# Designing a minibinder for a YqcC-like domain

A surface that mixes oily and polar groups poses an awkward chemical problem: a binder has to shield the former from water without stranding the latter. This site, on a YqcC-like domain-containing protein from Gammaproteobacteria, combined aromatic and aliphatic side chains with hydroxyls, charges and loops.

Target sequence: MTSHEALMEALERLVATLRSVDMWRVEEPPAAAFDSQQPFCVDTMELPQWLRYVFVARLETLAETEAPLPATCSVAPAIDTWLKEASPSVRRVVTEAVAEVDRIVTEA

Starting minibinder, 94 residues: MKSLQEVLKEFFRIVFLDPDFKKDLEEFAKKNKGRKPRDDKFYNELVDIILKYLNKYGALDELIKAMGEDNPEDYRFKAAAVAATMIIWYLWQQ

In silico complex, binder last:
């Protein structure tokens, strides 16, 4: 199994997880939000918007086109912190799904 | 009271205007040209740069608190690592 194939599978699991905890159905940000000059579009997007329309969308494109992956990815710590007020089970399953994506990208 | 997003937004707004930070990132990039970010030396050097500027702007304790931790010494490198990884992702998109 290639790293790109493994990444697509992990992204599918992440999306399924986000749907299961009602975090996937978020409005697409306005076009101007994607012009942010800050990491994670932290000034223009909420985290679930960034996860869907930037993180997942970009990595899906890379996996589908077999393009070079980023050399490291460590988004899960930020997710864990953002979800500190969510139920422990939601926090855990979302963070673990993101951590799997992080690991696949980083180890590729 | 500040959320993780508010702390990071404020930090990145200030730090990207700092010419010393720009210089440190440019020197870091030259030094590590051809090296992969998964290399521990690459990653740790960036974390050290970020920690320097988190301290310079007094943002380190705020970031650790927003991460939900009460012990700043145990979480100094973890806080800087969150910001460093966000910067790596940002630079990769450029």

Nothing here was measured in a lab; all structures and binding effects were computational predictions. At each step, a script mutated the best design so far, called the reference. The first reference was the starting design, which had no reliable bound pose. All mutations were in the binder.

## Step 1: P37Y, R38S and W89M

Against the target, the P37Y/R38S/W89M variant was predicted to perform worse than the reference. It replaced a rigid proline and a charged arginine in a loop, along with a large aromatic in helix 5. Neither design docked convincingly, so contacts offered no explanation. The reference stayed.

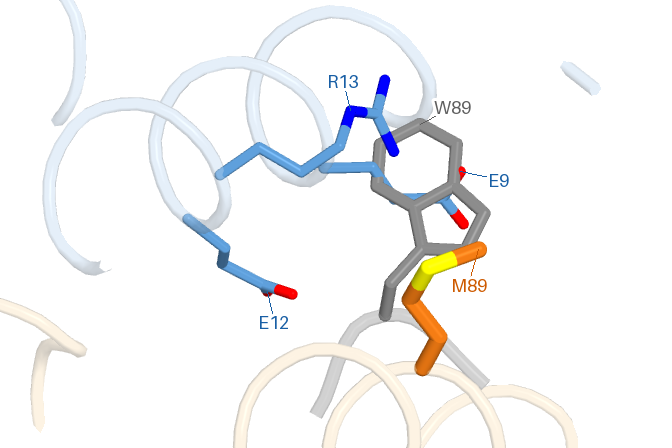
W89M near target E9, E12 and R13, with the old binder overlaid on the new pose; close-ups show old side chains in gray, new ones in orange and target residues in blue. In every panel, a dashed line is a polar contact in that particular model; some don't hold up in repeat predictions, and the text doesn't count them.

## Step 2: Q5E, R13M and P37R

Predicted affinity following Q5E, R13M and P37R turned out lower. Helix 1 became more negative and the loop more positive, but the pose remained too uncertain to interpret. All three were dropped.

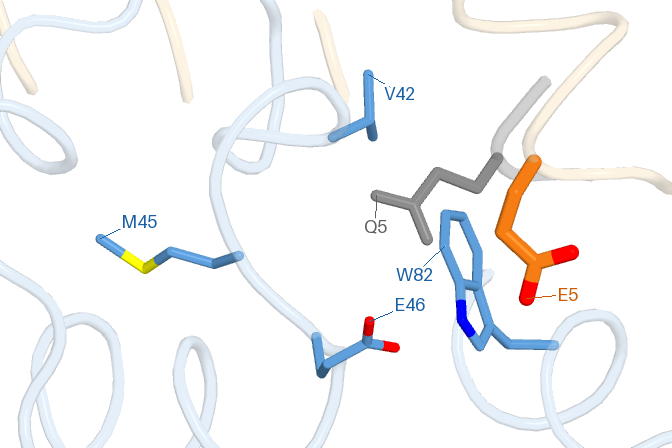
Q5E with target V42, M45, E46 and W82.

## Step 3: F16I, A66Q and Y90L

Judged against the reference, the F16I/A66Q/Y90L variant's modelled hold was looser. Aromatics in helices 1 and 5 became aliphatic, and helix 4 gained an amide. With no trustworthy pose to explain the result, the set was discarded.

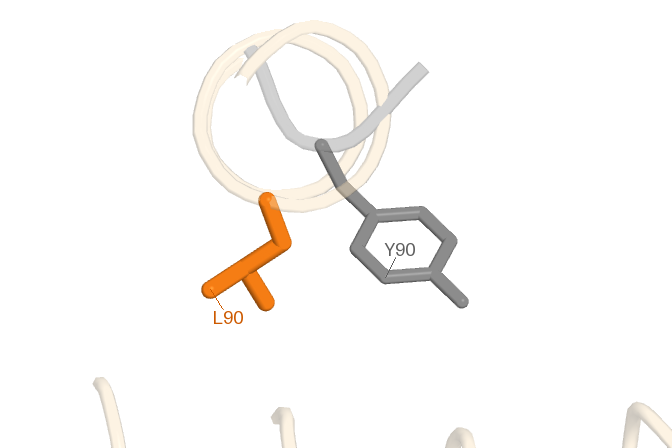
Y90L, with the old binder overlaid on the new pose and no target residue close enough to draw.

## Step 4: T85S

The thing to know about T85S was that it greatly strengthened the predicted interaction. Removing one methyl group in helix 5 produced a well-defined pose, with the binder's S85 hydrogen-bonded to the backbone of target S74. A hydroxyl suits an exposed backbone group, although threonine has one too, so this contact did not explain the size of the gain. The variant became the reference.

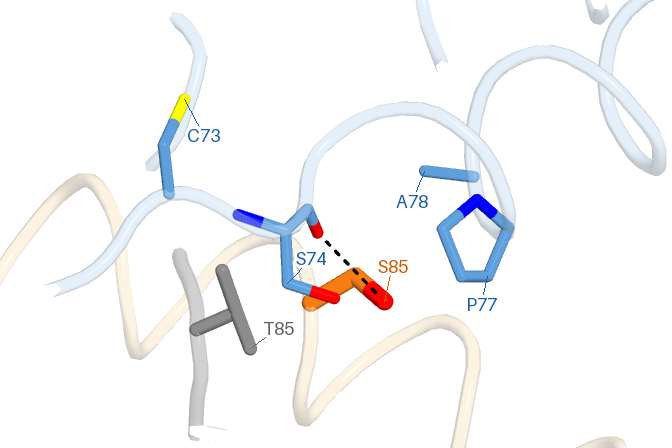
T85S with target C73, S74, P77 and A78.

## Step 5: Y43M, M86Q and W89F

With Y43M, M86Q and W89F adopted, the target was expected to be held far more weakly. In the reference, Y43 in helix 3 had grazed target S74 and P77. In helix 5, M86 had rested against target P39, F40, V42 and W82, and W89 against F40, W50 and F55.

The variant lost its reliable pose. A polar amide and a smaller ring plausibly suited those oily surfaces poorly, but this step could not separate the mutations. None was kept.

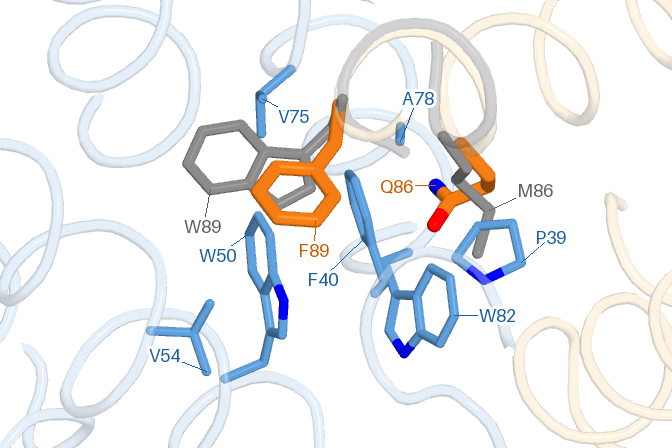
W89F and M86Q overlaid on the earlier pose, with target P39, F40, W50, V54, V75, A78 and W82.

## Step 6: Y90W

Relative to the reference, Y90W made the predicted interaction stronger. This helix 5 position kept its packing against target P39 and added a hydrogen bond to the backbone of Q37. Tryptophan offers both a broad face for proline and an NH for a backbone carbonyl, which probably explained the fit. Binder R38 also picked up contact with target T106, and Y90W was carried forward.

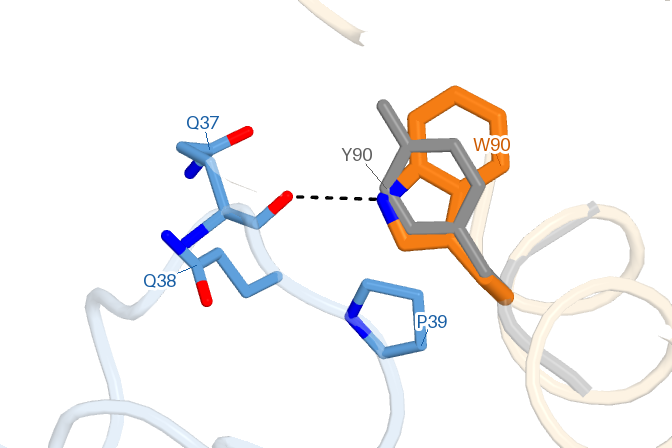
Y90W with target Q37, Q38 and P39.

## Step 7: M67L, G68R and W89F

Against the target, the M67L/G68R/W89F variant was predicted to perform far worse than the reference. L67 in helix 4 still met target T81. In the following loop, G68 had brushed target K84, whereas R68 formed a salt bridge with target E85.

Meanwhile, F89 gained target V75 but gave up F40 and L59, and binder Q93 lost its hydrogen bond to target R58. An attractive new charge pair was not enough to rescue the set, which was dropped.

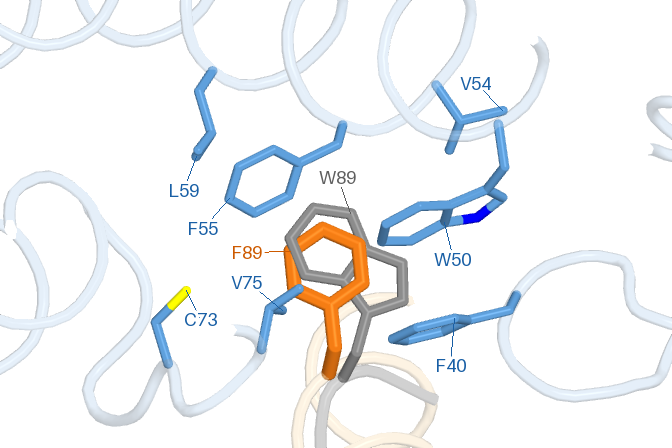
W89F with target F40, W50, V54, F55, L59, C73 and V75.

## Step 8: F42Y

Computed affinity following F42Y turned out lower. Either ring in helix 3 only skimmed target T72, and the added hydroxyl found no partner on the target. Binder K36 lost its hydrogen bond to the backbone of target A108, perhaps reflecting a small shift in seating. F42 stayed.

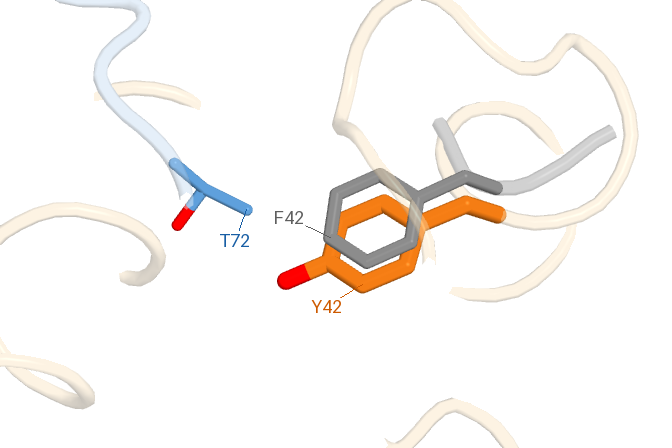
F42Y with target T72.

## Step 9: L8M

Judged against the reference, the L8M variant's predicted hold was much looser. The helix 1 leucine had packed against target W82; methionine made only glancing contact with W82 and V42. The binder's K36 and R38 also lost their contacts with target A108 and T106. Leucine's compact, branched shape probably fitted better than a flexible chain, and it was retained.

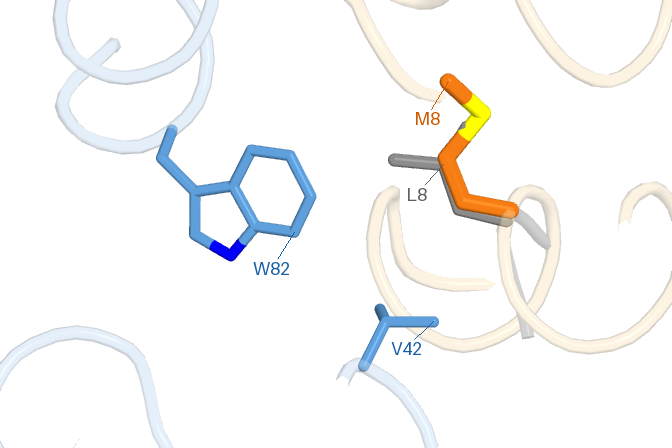
L8M with target V42 and W82.

## Step 10: W89F

The thing to know about W89F alone was that it sharply weakened the modelled interaction. Phenylalanine kept target W50, F55 and C73 and reached V75, but again abandoned F40 and L59. Binder Q93 and R38 lost their partners, while P37 and S85 gained packing against target A71 and P77.

The larger indole ring seemed necessary to span this hydrophobic pocket. W89 stayed, and its replacement could have accounted for the losses in steps 5 and 7.

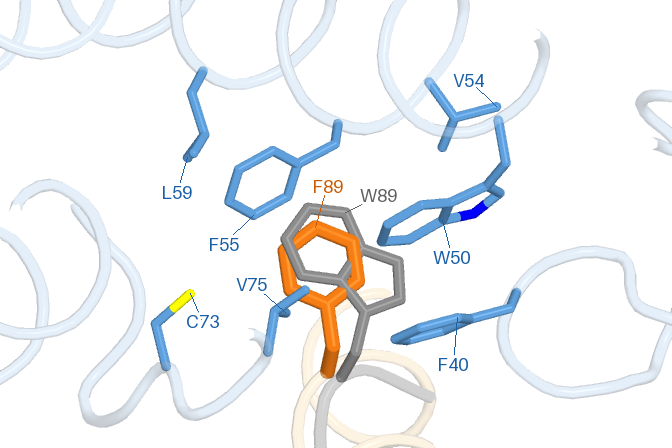
W89F with target F40, W50, V54, F55, L59, C73 and V75.

## Step 11: L4F, Y57H and A81Y

With L4F, Y57H and A81Y adopted, the target was expected to be held about equally tightly. F4 in helix 1 met target T81 and W82, just as leucine had, and position 57 in helix 3 still lacked a steady partner. Unlike alanine, Y81 in helix 5 reached the target, hydrogen-bonding to S74 and packing against P77.

Binder Q5, K9 and Y43 gained hydrogen bonds, but P37, V82 and M86 lost some packing. The changes may have cancelled out, and the reference stood.

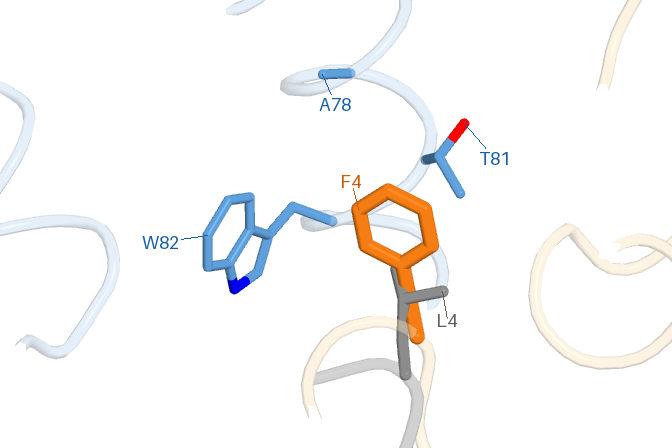
L4F with target A78, T81 and W82.

## Step 12: I87V

Relative to the reference, I87V made the predicted interaction neither stronger nor weaker. Both helix 5 side chains merely brushed target P39, so the missing carbon probably mattered little. Binder W90 gained contact with target Q38, while R38 and Q93 lost theirs with T106 and R58. I87 stayed.

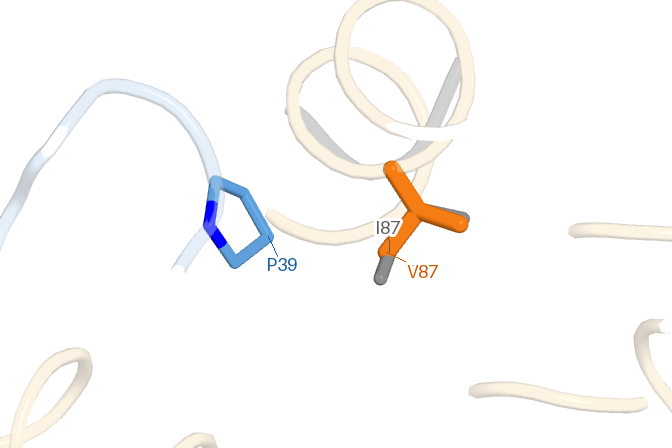
I87V with target P39.

## Step 13: R35K

Against the target, the R35K variant was predicted to perform on par with the reference. The loop arginine had no lasting target contact, and lysine kept its charge while just reaching target A71. Binder K36 also met A71, but K78 approached the like-charged target R91, and P37, R38 and I88 lost packing. The swap was not kept.

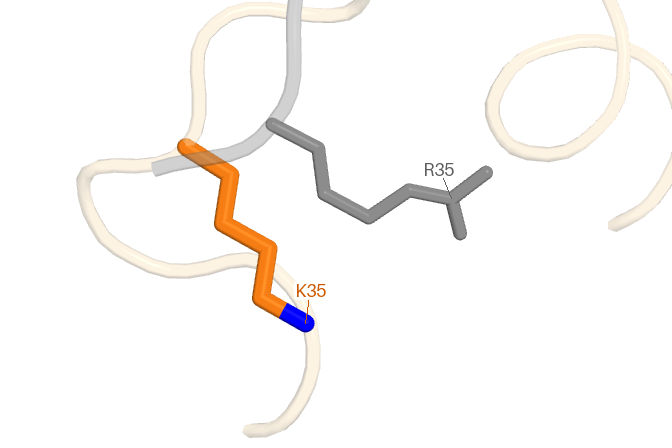
R35K, with no target residue close enough to draw.

## Step 14: W92F

Predicted affinity following W92F turned out lower. Near the end of helix 5, tryptophan had covered target L62 and P70, whereas phenylalanine lay against T72 instead. Binder P37 also left target T106. The smaller ring apparently could not reach the same hydrophobic patch, so W92 remained.

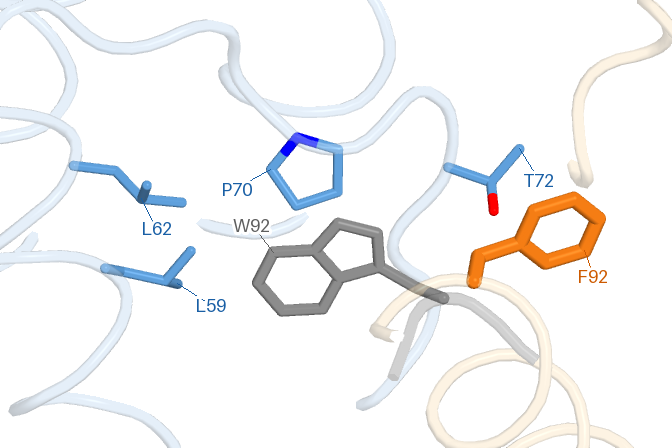
W92F with target L59, L62, P70 and T72.

## Step 15: S85I

Judged against the reference, the S85I variant's modelled hold was neither firmer nor looser. Isoleucine traded the hydrogen bond to target S74 for packing against P77 and A78, while binder R38, V82 and I88 lost some contacts.

Neither a hydroxyl nor a small side chain therefore seemed essential here, which left threonine's poor showing unexplained. S85 stayed.

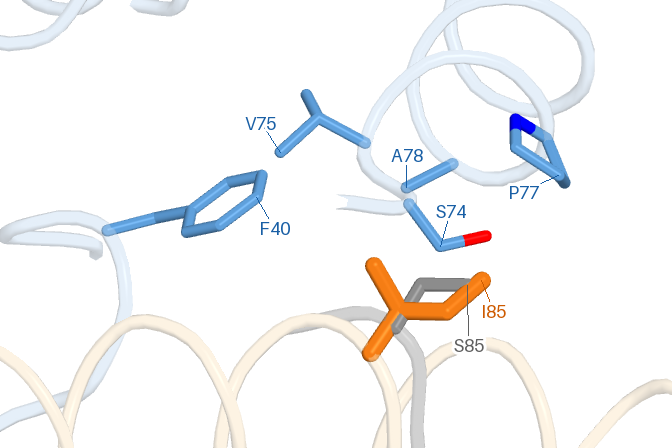
S85I with target F40, S74, V75, P77 and A78.

## Step 16: F16I

The thing to know about F16I was that it left the predicted interaction essentially unchanged. This helix 1 position switched its packing from target P39 to Q37, suggesting that the loop could accept either hydrophobic shape. The reference kept F16.

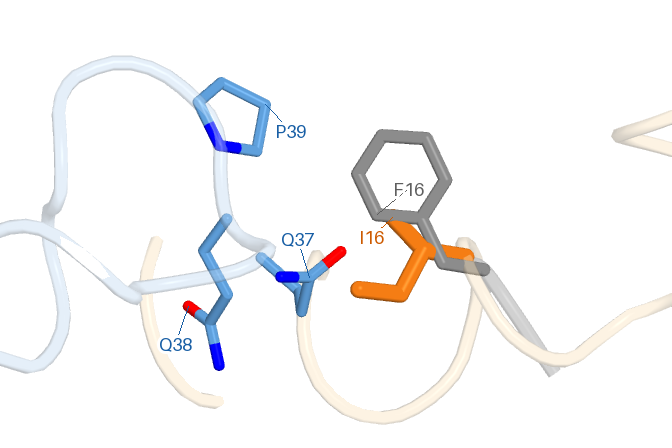
F16I with target Q37, Q38 and P39.

## Step 17: E10D, P37S and Y43M

With E10D, P37S and Y43M adopted, the target was expected to be held more tightly. Position 10 in helix 1 had no stable target contact before or after. The loop's P37 had packed against target T72 and T106, while S37 only grazed T72. M43 lost tyrosine's hydrogen bond to target S74 and kept just a light touch.

These thinner contacts did not explain the gain, and no single mutation could take the credit. All three entered the reference.

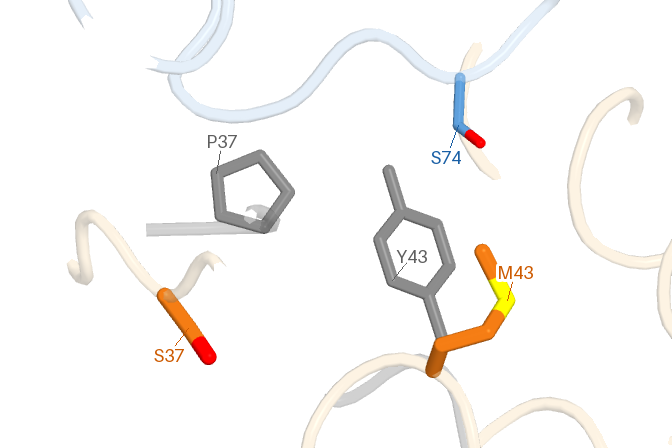
P37S and Y43M near target S74, with the old binder overlaid on the new pose.

## Step 18: M67Y

Relative to the reference, M67Y made the predicted interaction weaker. Both side chains packed against target T81 from helix 4, so the contacts gave no clear reason. The stiff ring may have been harder to accommodate, and M67 stayed.

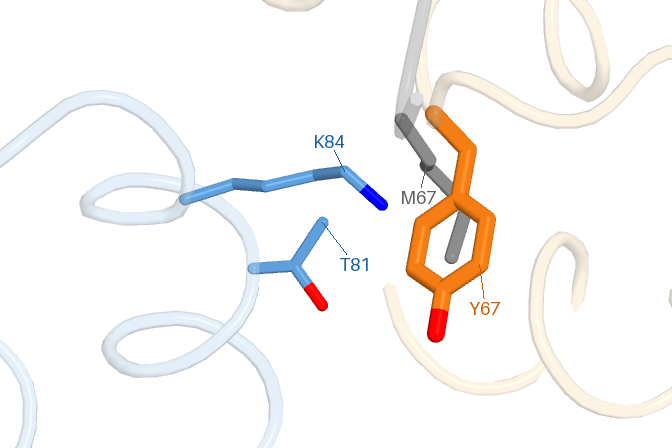
M67Y with target T81 and K84.

## The final design

The best design came from step 17 and carried E10D, P37S, Y43M, T85S and Y90W. It had a confidently modelled interface and was predicted to bind far better than the start.

Final sequence: MKSLQEVLKDFFRIVFLDPDFKKDLEEFAKKNKGRKSRDDKFMNELVDIILKYLNKYGALDELIKAMGEDNPEDYRFKAAAVAASMIIWWLWQQ

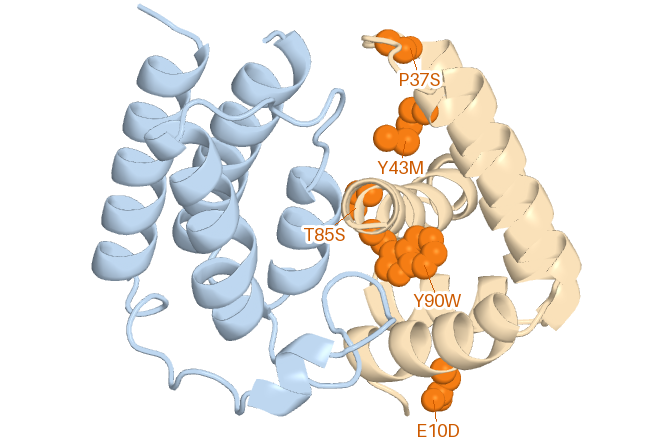
The final complex, with the target in pale blue, the binder in pale orange and side chains that differ from the start as orange spheres.

## What this target wanted

The predictions favored large hydrophobic side chains along binder helix 5, especially tryptophans. W89 spanned target F40, W50, F55, L59 and C73; W92 covered L62 and P70; and W90 combined packing on P39 with a hydrogen bond to the Q37 backbone. M86 added nonpolar contact with target P39, F40 and V42, though it was never mutated alone.

Elsewhere on the binder, the models preferred leucine at 8, phenylalanine at 42 and methionine at 67. Position 85 accepted serine or isoleucine, while designs with the original threonine never docked reliably. Positions 16, 35 and 87 tolerated conservative swaps. Binder Q5, K36 and Q93 supplied further hydrogen bonds in the final model.

Above all, the predictions argued against shrinking W89 or W92, replacing L8 with methionine, or putting tyrosine at 42 or 67. They also cautioned against trusting a new salt bridge or hydrogen bond when hydrophobic packing was lost alongside it.